# Side-chain swaps in a nanobody modelled against KhpA

The starting design is a 118-residue nanobody that sits against a helical face of KhpA, a bacterial RNA-binding protein. All structures and outcomes described here are computed, and none has been measured.

Target sequence: MVELVEYIAKNLVENPQKVEITSVKEKDELRITLRVEQNDMGKVIGKQGKIAKAIRSILKAVSLKENIKVNLEIEEIK

Starting design: QVQLVETGGGLVQAGGSLRLSCATSGFIDGILFEGWYRQAPGKERELVASILLSDILKYADSVKGRFTISRDNAKNTISLEMNSLKPDDTAVYYCNIRGIYDPKYDNWGQGTQVTVSS

In silico complex, binder last:
């Protein structure tokens, strides 16, 4: 699951070396936080959030097939 | 199991054009990534062009403006149109497709040789 997010993000951004991913398991849920540089935020979110929505839809599909709950948060690297 | 077959390679003079095709057999349960890679002798394999999420196109800087990746859903193929070829484009070209549900599966074809003479 985390590897899938990393793969997508690194293929979207200008600076894949500044892609940070953390995850925490809470109860029956895997919470994934994707962090990218400010300049790459637009590439991950997309116009009107279209890309972020597509990423979350893919994670939802995988979460259902693998019977795991997953949430994705997208943040700017401070 | 999906099988990939690259075609369209060959010998061409500098400034010429080639069109590579990658045919897929069978079914891919959710396509995440489709790409063309190349590997010249003594060099590492590099990404040349890709389609991510069925919509996002990306090209290596060395080929921007000269190469075009496209997909034909009716034929279930992806193509790489290569124009203004240079000797530096000489390599074996591979297609690769990654599905959403297969985290370790990198499906590779056998490759097709492209040779650009001066």
């Amino acid at each position: 699951m985390v590897e899938l997010v990393e793969y997508i993000a690194k293929n979207l951004v200008e600076n894949p070396q500044k892609v940070e991913i953390t995850s925490v398991k809470e109860k029956d849920e895997l919470r994934i936080t994707l962090r990218v540089e400010q300049n790459d935020m637009g590439k991950v979110i997309g116009k009107q959030g279209k890309i972020a929505k597509a990423i979350r839809s893919i994670l939802k599909a995988v979460s259902l097939k693998e019977n795991i709950k997953v949430n994705l948060e997208i943040e700017e690297i401070k | 199991q999906v099988q990939l077959v690259e075609t369209g390679g060959g010998l061409v003079q500098a400034g010429g054009s080639l069109r590579l095709s990658c045919a897929t057999s069978g079914f891919i349960d959710g396509i995440l990534f489709e790409g063309w890679y190349r590997q010249a002798p003594g060099k590492e394999r590099e990404l040349v062009a890709s389609i991510l999420l069925s919509d996002i196109l990306k090209y290596a800087d060395s080929v921007k403006g000269r190469f075009t990746i496209s997909r034909d859903n009716a034929k279930n193929t992806i193509s790489l149109e290569m124009n203004s070829l240079k000797p530096d484009d000489t390599a074996v070209y591979y297609c690769n497709i990654r599905g959403i549900y297969d985290p370790k599966y990198d499906n590779w074809g056998q490759g097709t040789q492209v040779t650009v003479s001066s």

Residues are numbered sequentially along each chain, without an antibody numbering scheme. In the binder's CDR1 loop, L32 rests on target Y7 and I8, and F33 on Y7 and N11. In CDR2, L52 meets target N11 and L12, L53 meets I58, and I56 meets L12 and I51. In CDR3, R98 lies against target Y7, I100 against I58, and Y101 against V62 and K65.

Each design alters the binder and is compared with the working design, the best one so far.

## 1. Positions 33 and 56

Swapping F to H at position 33 and I to V at position 56 is predicted to strengthen binding. H33 still lies against target Y7 and, having ring nitrogens that phenylalanine lacks, also hydrogen-bonds to it, although the packing on N11 goes. The smaller V56 keeps target L12 and I51, and binder L53 gains I8. The hydrogen bond is a plausible cause, but the swaps are not tested separately. Both enter the working design.

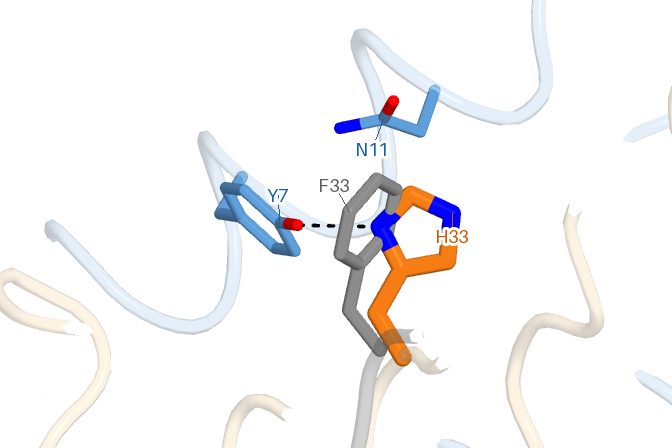
F to H at position 33 beside target Y7 and N11, with the old side chain gray, the new one orange and target residues blue. Here and below, any dashes link polar atoms that lie close in one sampled model; only those that persist from model to model count as bonds in the text.

## 2. Positions 29 and 53

With D to E at position 29 and L to I at position 53, the modelled interaction gets weaker. E29 preserves the salt bridge to target K65, and I53 still touches target I8 and I58, so the contacts do not explain the loss. The longer acid or the differently branched isoleucine may fit less comfortably. Neither is kept.

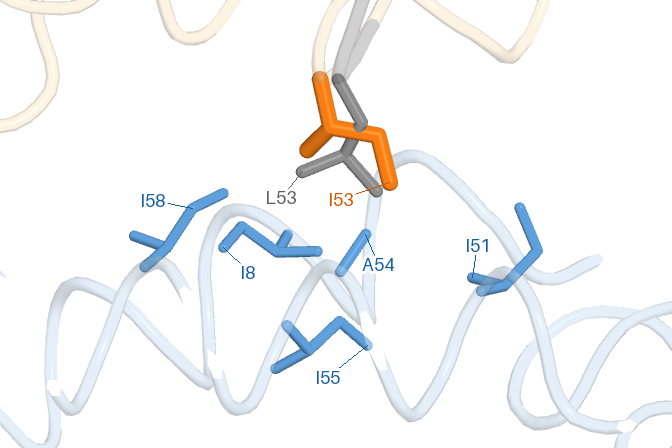
L to I at position 53, with target I8, I51, A54, I55 and I58.

## 3. Positions 33 and 98

For H to F at position 33 together with R to K at position 98, the predicted effect is negative. Both new residues lie against target Y7, but phenylalanine cannot make histidine's hydrogen bond. This supports a role for that bond, though losing arginine's flat guanidinium group beside the ring may also matter. The working design stands.

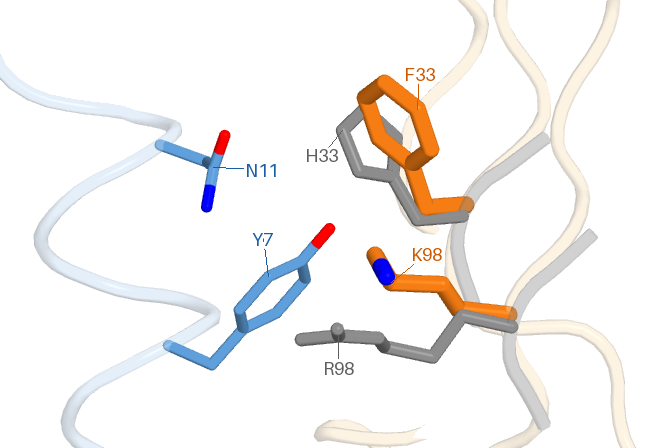
H to F at position 33 and R to K at position 98, near target Y7 and N11.

## 4. Positions 56 and 98

Combining V to F at position 56 with R to K at position 98 is predicted to diminish binding. F56 keeps target I51 but trades L12 for K50, binder L52 loses target N11, and K98 stays on Y7. The ring may be too bulky for valine's place, although the lysine could share the blame. Both swaps are dropped.

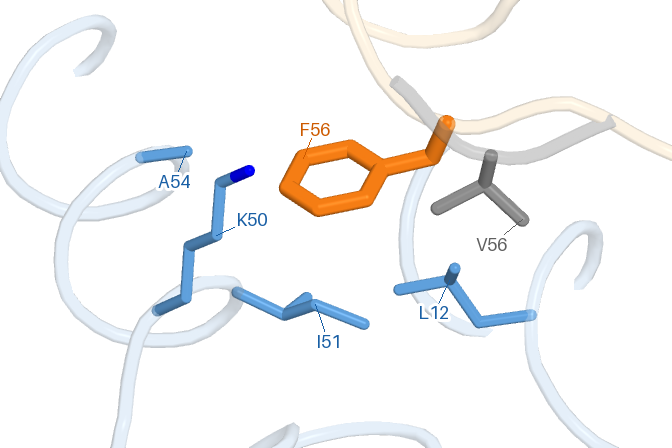
V to F at position 56, with target L12, K50, I51 and A54.

## 5. Positions 29 and 33

The swaps D to S at position 29 and H to Y at position 33 make the modelled interaction weaker. Uncharged S29 loses the salt bridge to target K65, and Y33 touches target Y7 without hydrogen-bonding to it. Binder L53 also loses target I8. A new hydrogen bond from binder K58 to the backbone of target V13 apparently cannot compensate, and the pair is discarded.

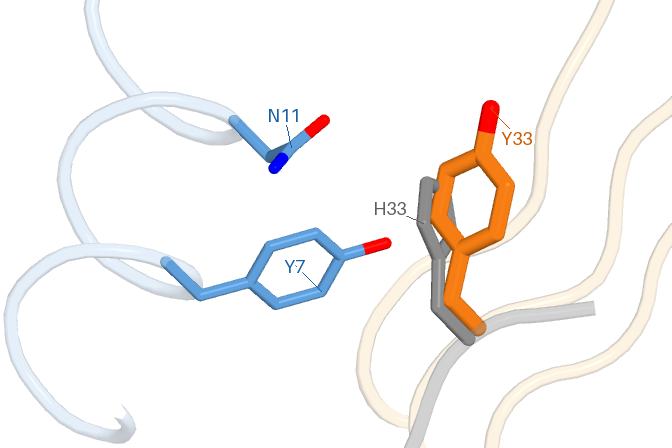
H to Y at position 33, next to target Y7 and N11.

## 6. Position 100

On its own, I to L at position 100 is predicted to weaken binding. Both isomers touch target I58, so the contacts offer no explanation. Shape may matter here as well as hydrophobicity. The working design retains isoleucine.

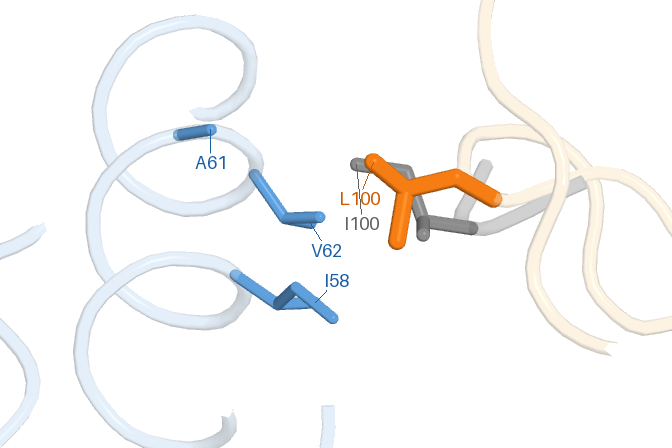
I to L at position 100, with target I58, A61 and V62.

## 7. Positions 29 and 98

When D to N at position 29 accompanies R to Y at position 98, the predicted effect is negative. Asparagine resembles aspartate but has no charge, and the salt bridge to target K65 disappears. Y98 remains against target Y7. The lost charge pair is a likely contributor, though either swap could be responsible, and neither is carried forward.

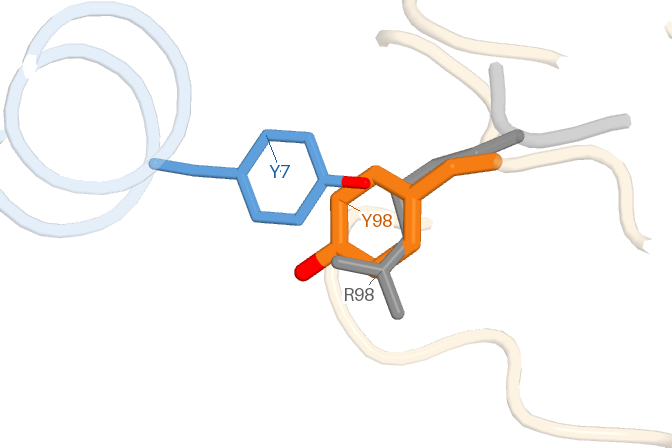
R to Y at position 98, beside target Y7.

## 8. Positions 52 and 98

After L to Y at position 52 and R to H at position 98, the modelled interaction gets much weaker. The binder has no reliable placement, so new contacts cannot be read. Tyrosine may crowd leucine's spot on target N11 and L12, or histidine may be too short to replace arginine on Y7. The working design is unchanged.

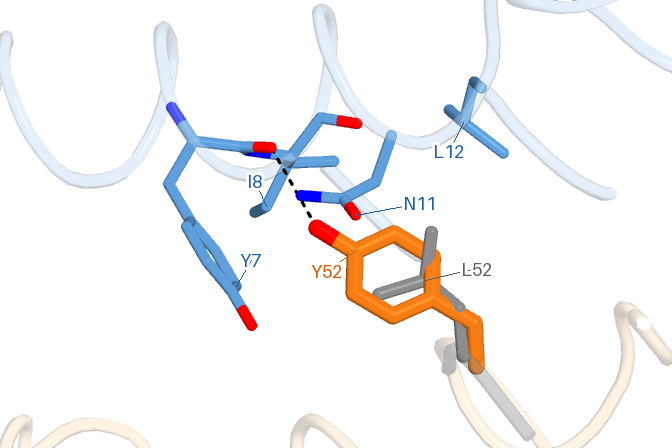
L to Y at position 52, with target Y7, I8, N11 and L12.

## 9. Position 55

A single swap, D to I at position 55, is predicted to boost binding. The aspartate's salt bridge to target K50 gives way to packing against K50 and I51. Elsewhere, binder L53 gains target A54, R98 gains a hydrogen bond to target Y7, and P103 reaches target L4. Lysine has a long hydrocarbon stem, and covering it and its neighbour seems to be worth more than pairing with its charge. The swap joins the working design.

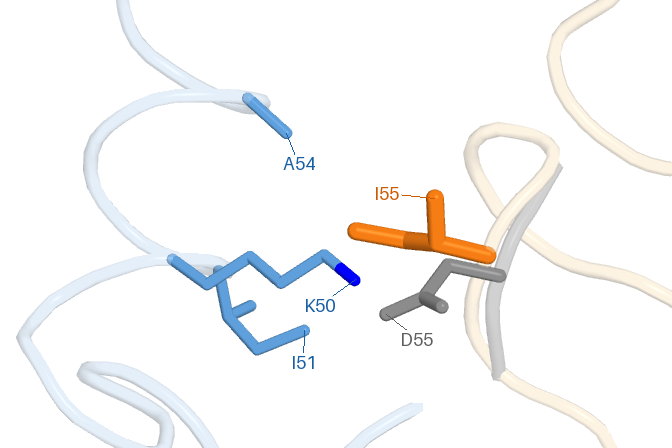
D to I at position 55, with target K50, I51 and A54.

## 10. Position 58

Swapping K to S at position 58 leaves predicted binding about the same. The lysine only grazes target N11 and the serine makes no lasting contact, which suggests that little depends on this side chain. The swap is not adopted.

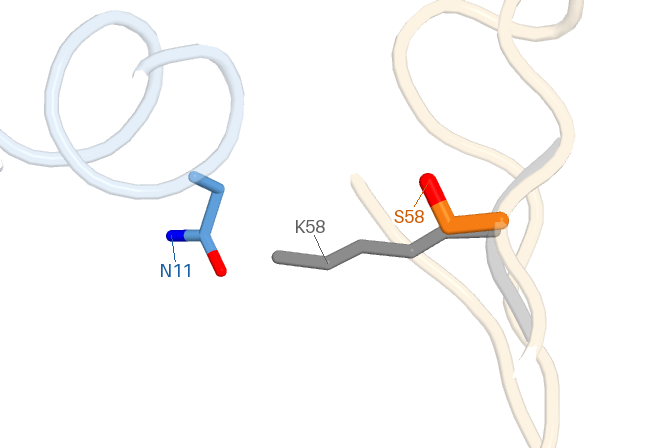
K to S at position 58, near target N11.

## 11. Positions 58 and 100

With K to I at position 58 and I to F at position 100, the modelled interaction gets stronger. Binder position 58 still only brushes target N11. F100 keeps target I58 and V62, which the isoleucine touches by this stage, and extends to L4. Binder Y101 gains target A61, while K104 loses target E3. A ring spanning more hydrophobic surface is the likelier cause, but no design isolates it. Both swaps are carried forward.

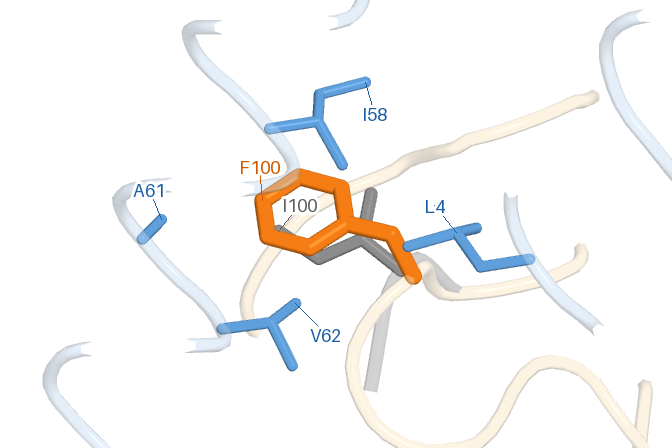
I to F at position 100, with target L4, I58, A61 and V62.

## 12. Position 53

The predicted effect of L to T at position 53 is negative. T53 keeps target I8 and touches I58 in place of A54, which binder I55 picks up. Contact persists, but a smaller, hydroxyl-bearing residue probably suits this nonpolar patch less well. Leucine stays.

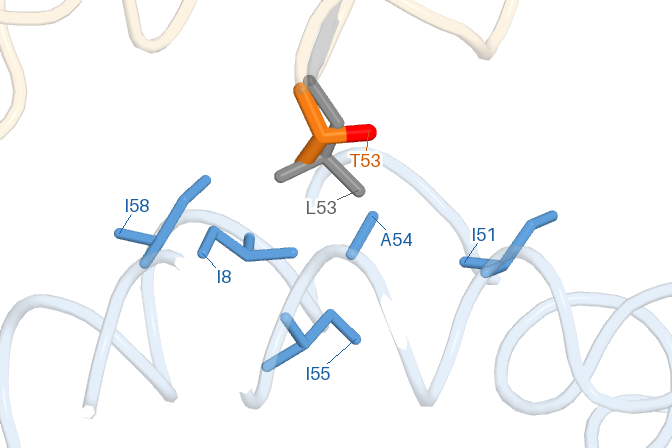
L to T at position 53, among target I8, I51, A54, I55 and I58.

## 13. Position 53

Changing L to E at position 53 is predicted to weaken binding greatly, leaving no dependable model of the complex. Leucine lies on target I8 and A54, where a carboxylate would presumably shed water without finding a charged partner. The swap is rejected.

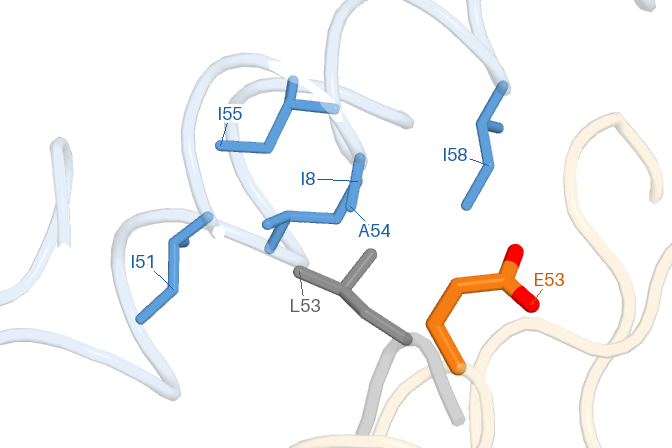
L to E at position 53, laid onto the earlier design's pose, with target I8, I51, A54, I55 and I58.

## 14. Positions 53 and 100

Together, L to W at position 53 and F to P at position 100 are predicted to diminish binding sharply, and the binder's placement becomes uncertain. Tryptophan may overfill the space by target I8 and A54. Proline constrains the loop and removes the ring that covers target L4, I58 and V62. Either could account for the result, and neither is kept.

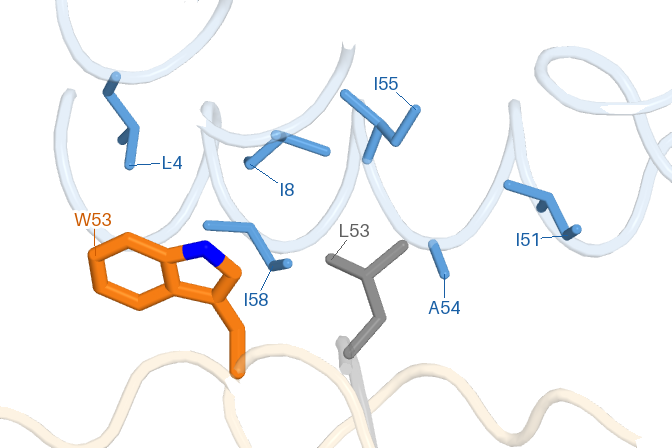
L to W at position 53, with target L4, I8, I51, A54, I55 and I58.

## 15. Positions 32 and 98

For L to I at position 32 with R to A at position 98, the predicted effect is strongly negative, and no trustworthy pose emerges. Alanine cannot supply arginine's hydrogen bond or broad contact with target Y7. Isoleucine may also disturb leucine's fit against target L4, Y7 and I8. The working design stands.

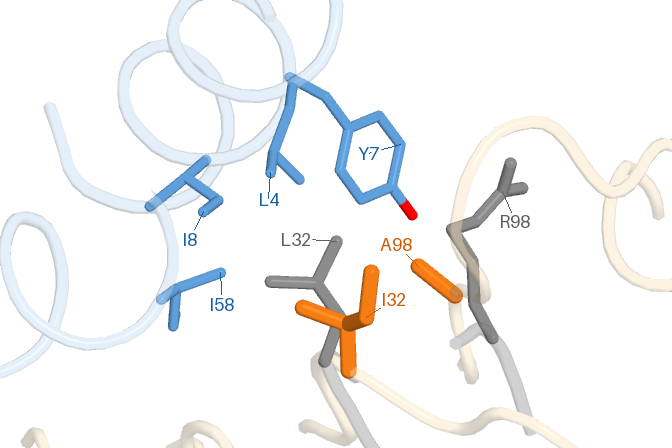
L to I at position 32 and R to A at position 98, with target L4, Y7, I8 and I58.

## 16. Positions 32 and 98

Swapping L to F at position 32 and R to F at position 98 makes the modelled interaction far weaker, again without a settled pose. The added rings may crowd target Y7, and phenylalanine cannot replace arginine's hydrogen bond. Their effects cannot be separated, and both are dropped.

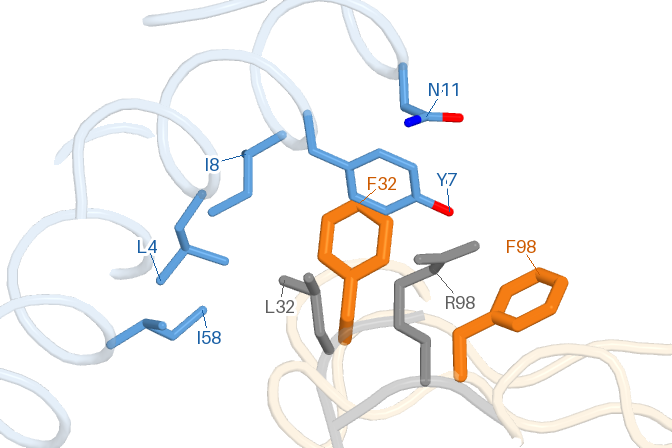
L to F at position 32 and R to F at position 98, with target L4, Y7, I8, N11 and I58.

## The final design and the target's preferences

Design 11 is the best overall, with a confidently modelled interface and much stronger predicted binding than the start. Its altered residues are H33, I55, V56, I58 and F100.

Final design: QVQLVETGGGLVQAGGSLRLSCATSGFIDGILHEGWYRQAPGKERELVASILLSIVLIYADSVKGRFTISRDNAKNTISLEMNSLKPDDTAVYYCNIRGFYDPKYDNWGQGTQVTVSS

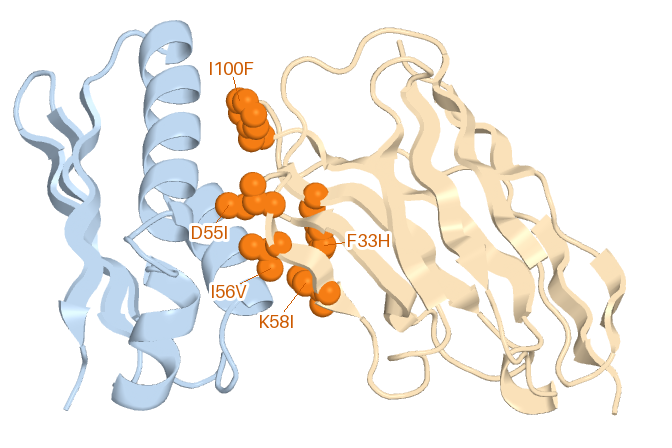
The whole final complex, with the target pale blue, the binder pale orange and side chains that differ from the start as orange spheres.

The predictions favor hydrophobic coverage of KhpA's helical face, with hydrogen bonds to target Y7. Binder H33 and R98 supply those bonds, while L32 covers target L4, Y7 and I8. In CDR2, they favor medium-sized aliphatic residues: L52 on target N11 and L12, L53 on I8 and A54, I55 on K50 and I51, and V56 on L12 and I51. In CDR3, aromatic F100 and Y101 cover target L4, I58, A61, V62 and K65. Binder position 58 appears to matter little.

The clearest things to avoid, from single swaps, are threonine or especially glutamate at binder position 53, leucine at 100, and aspartate in place of isoleucine at 55. More tentatively, because the evidence comes from paired swaps, the predictions favor keeping D29 opposite target K65, retaining H33 and R98, and avoiding bulky rings at binder positions 32, 52, 53 and 56.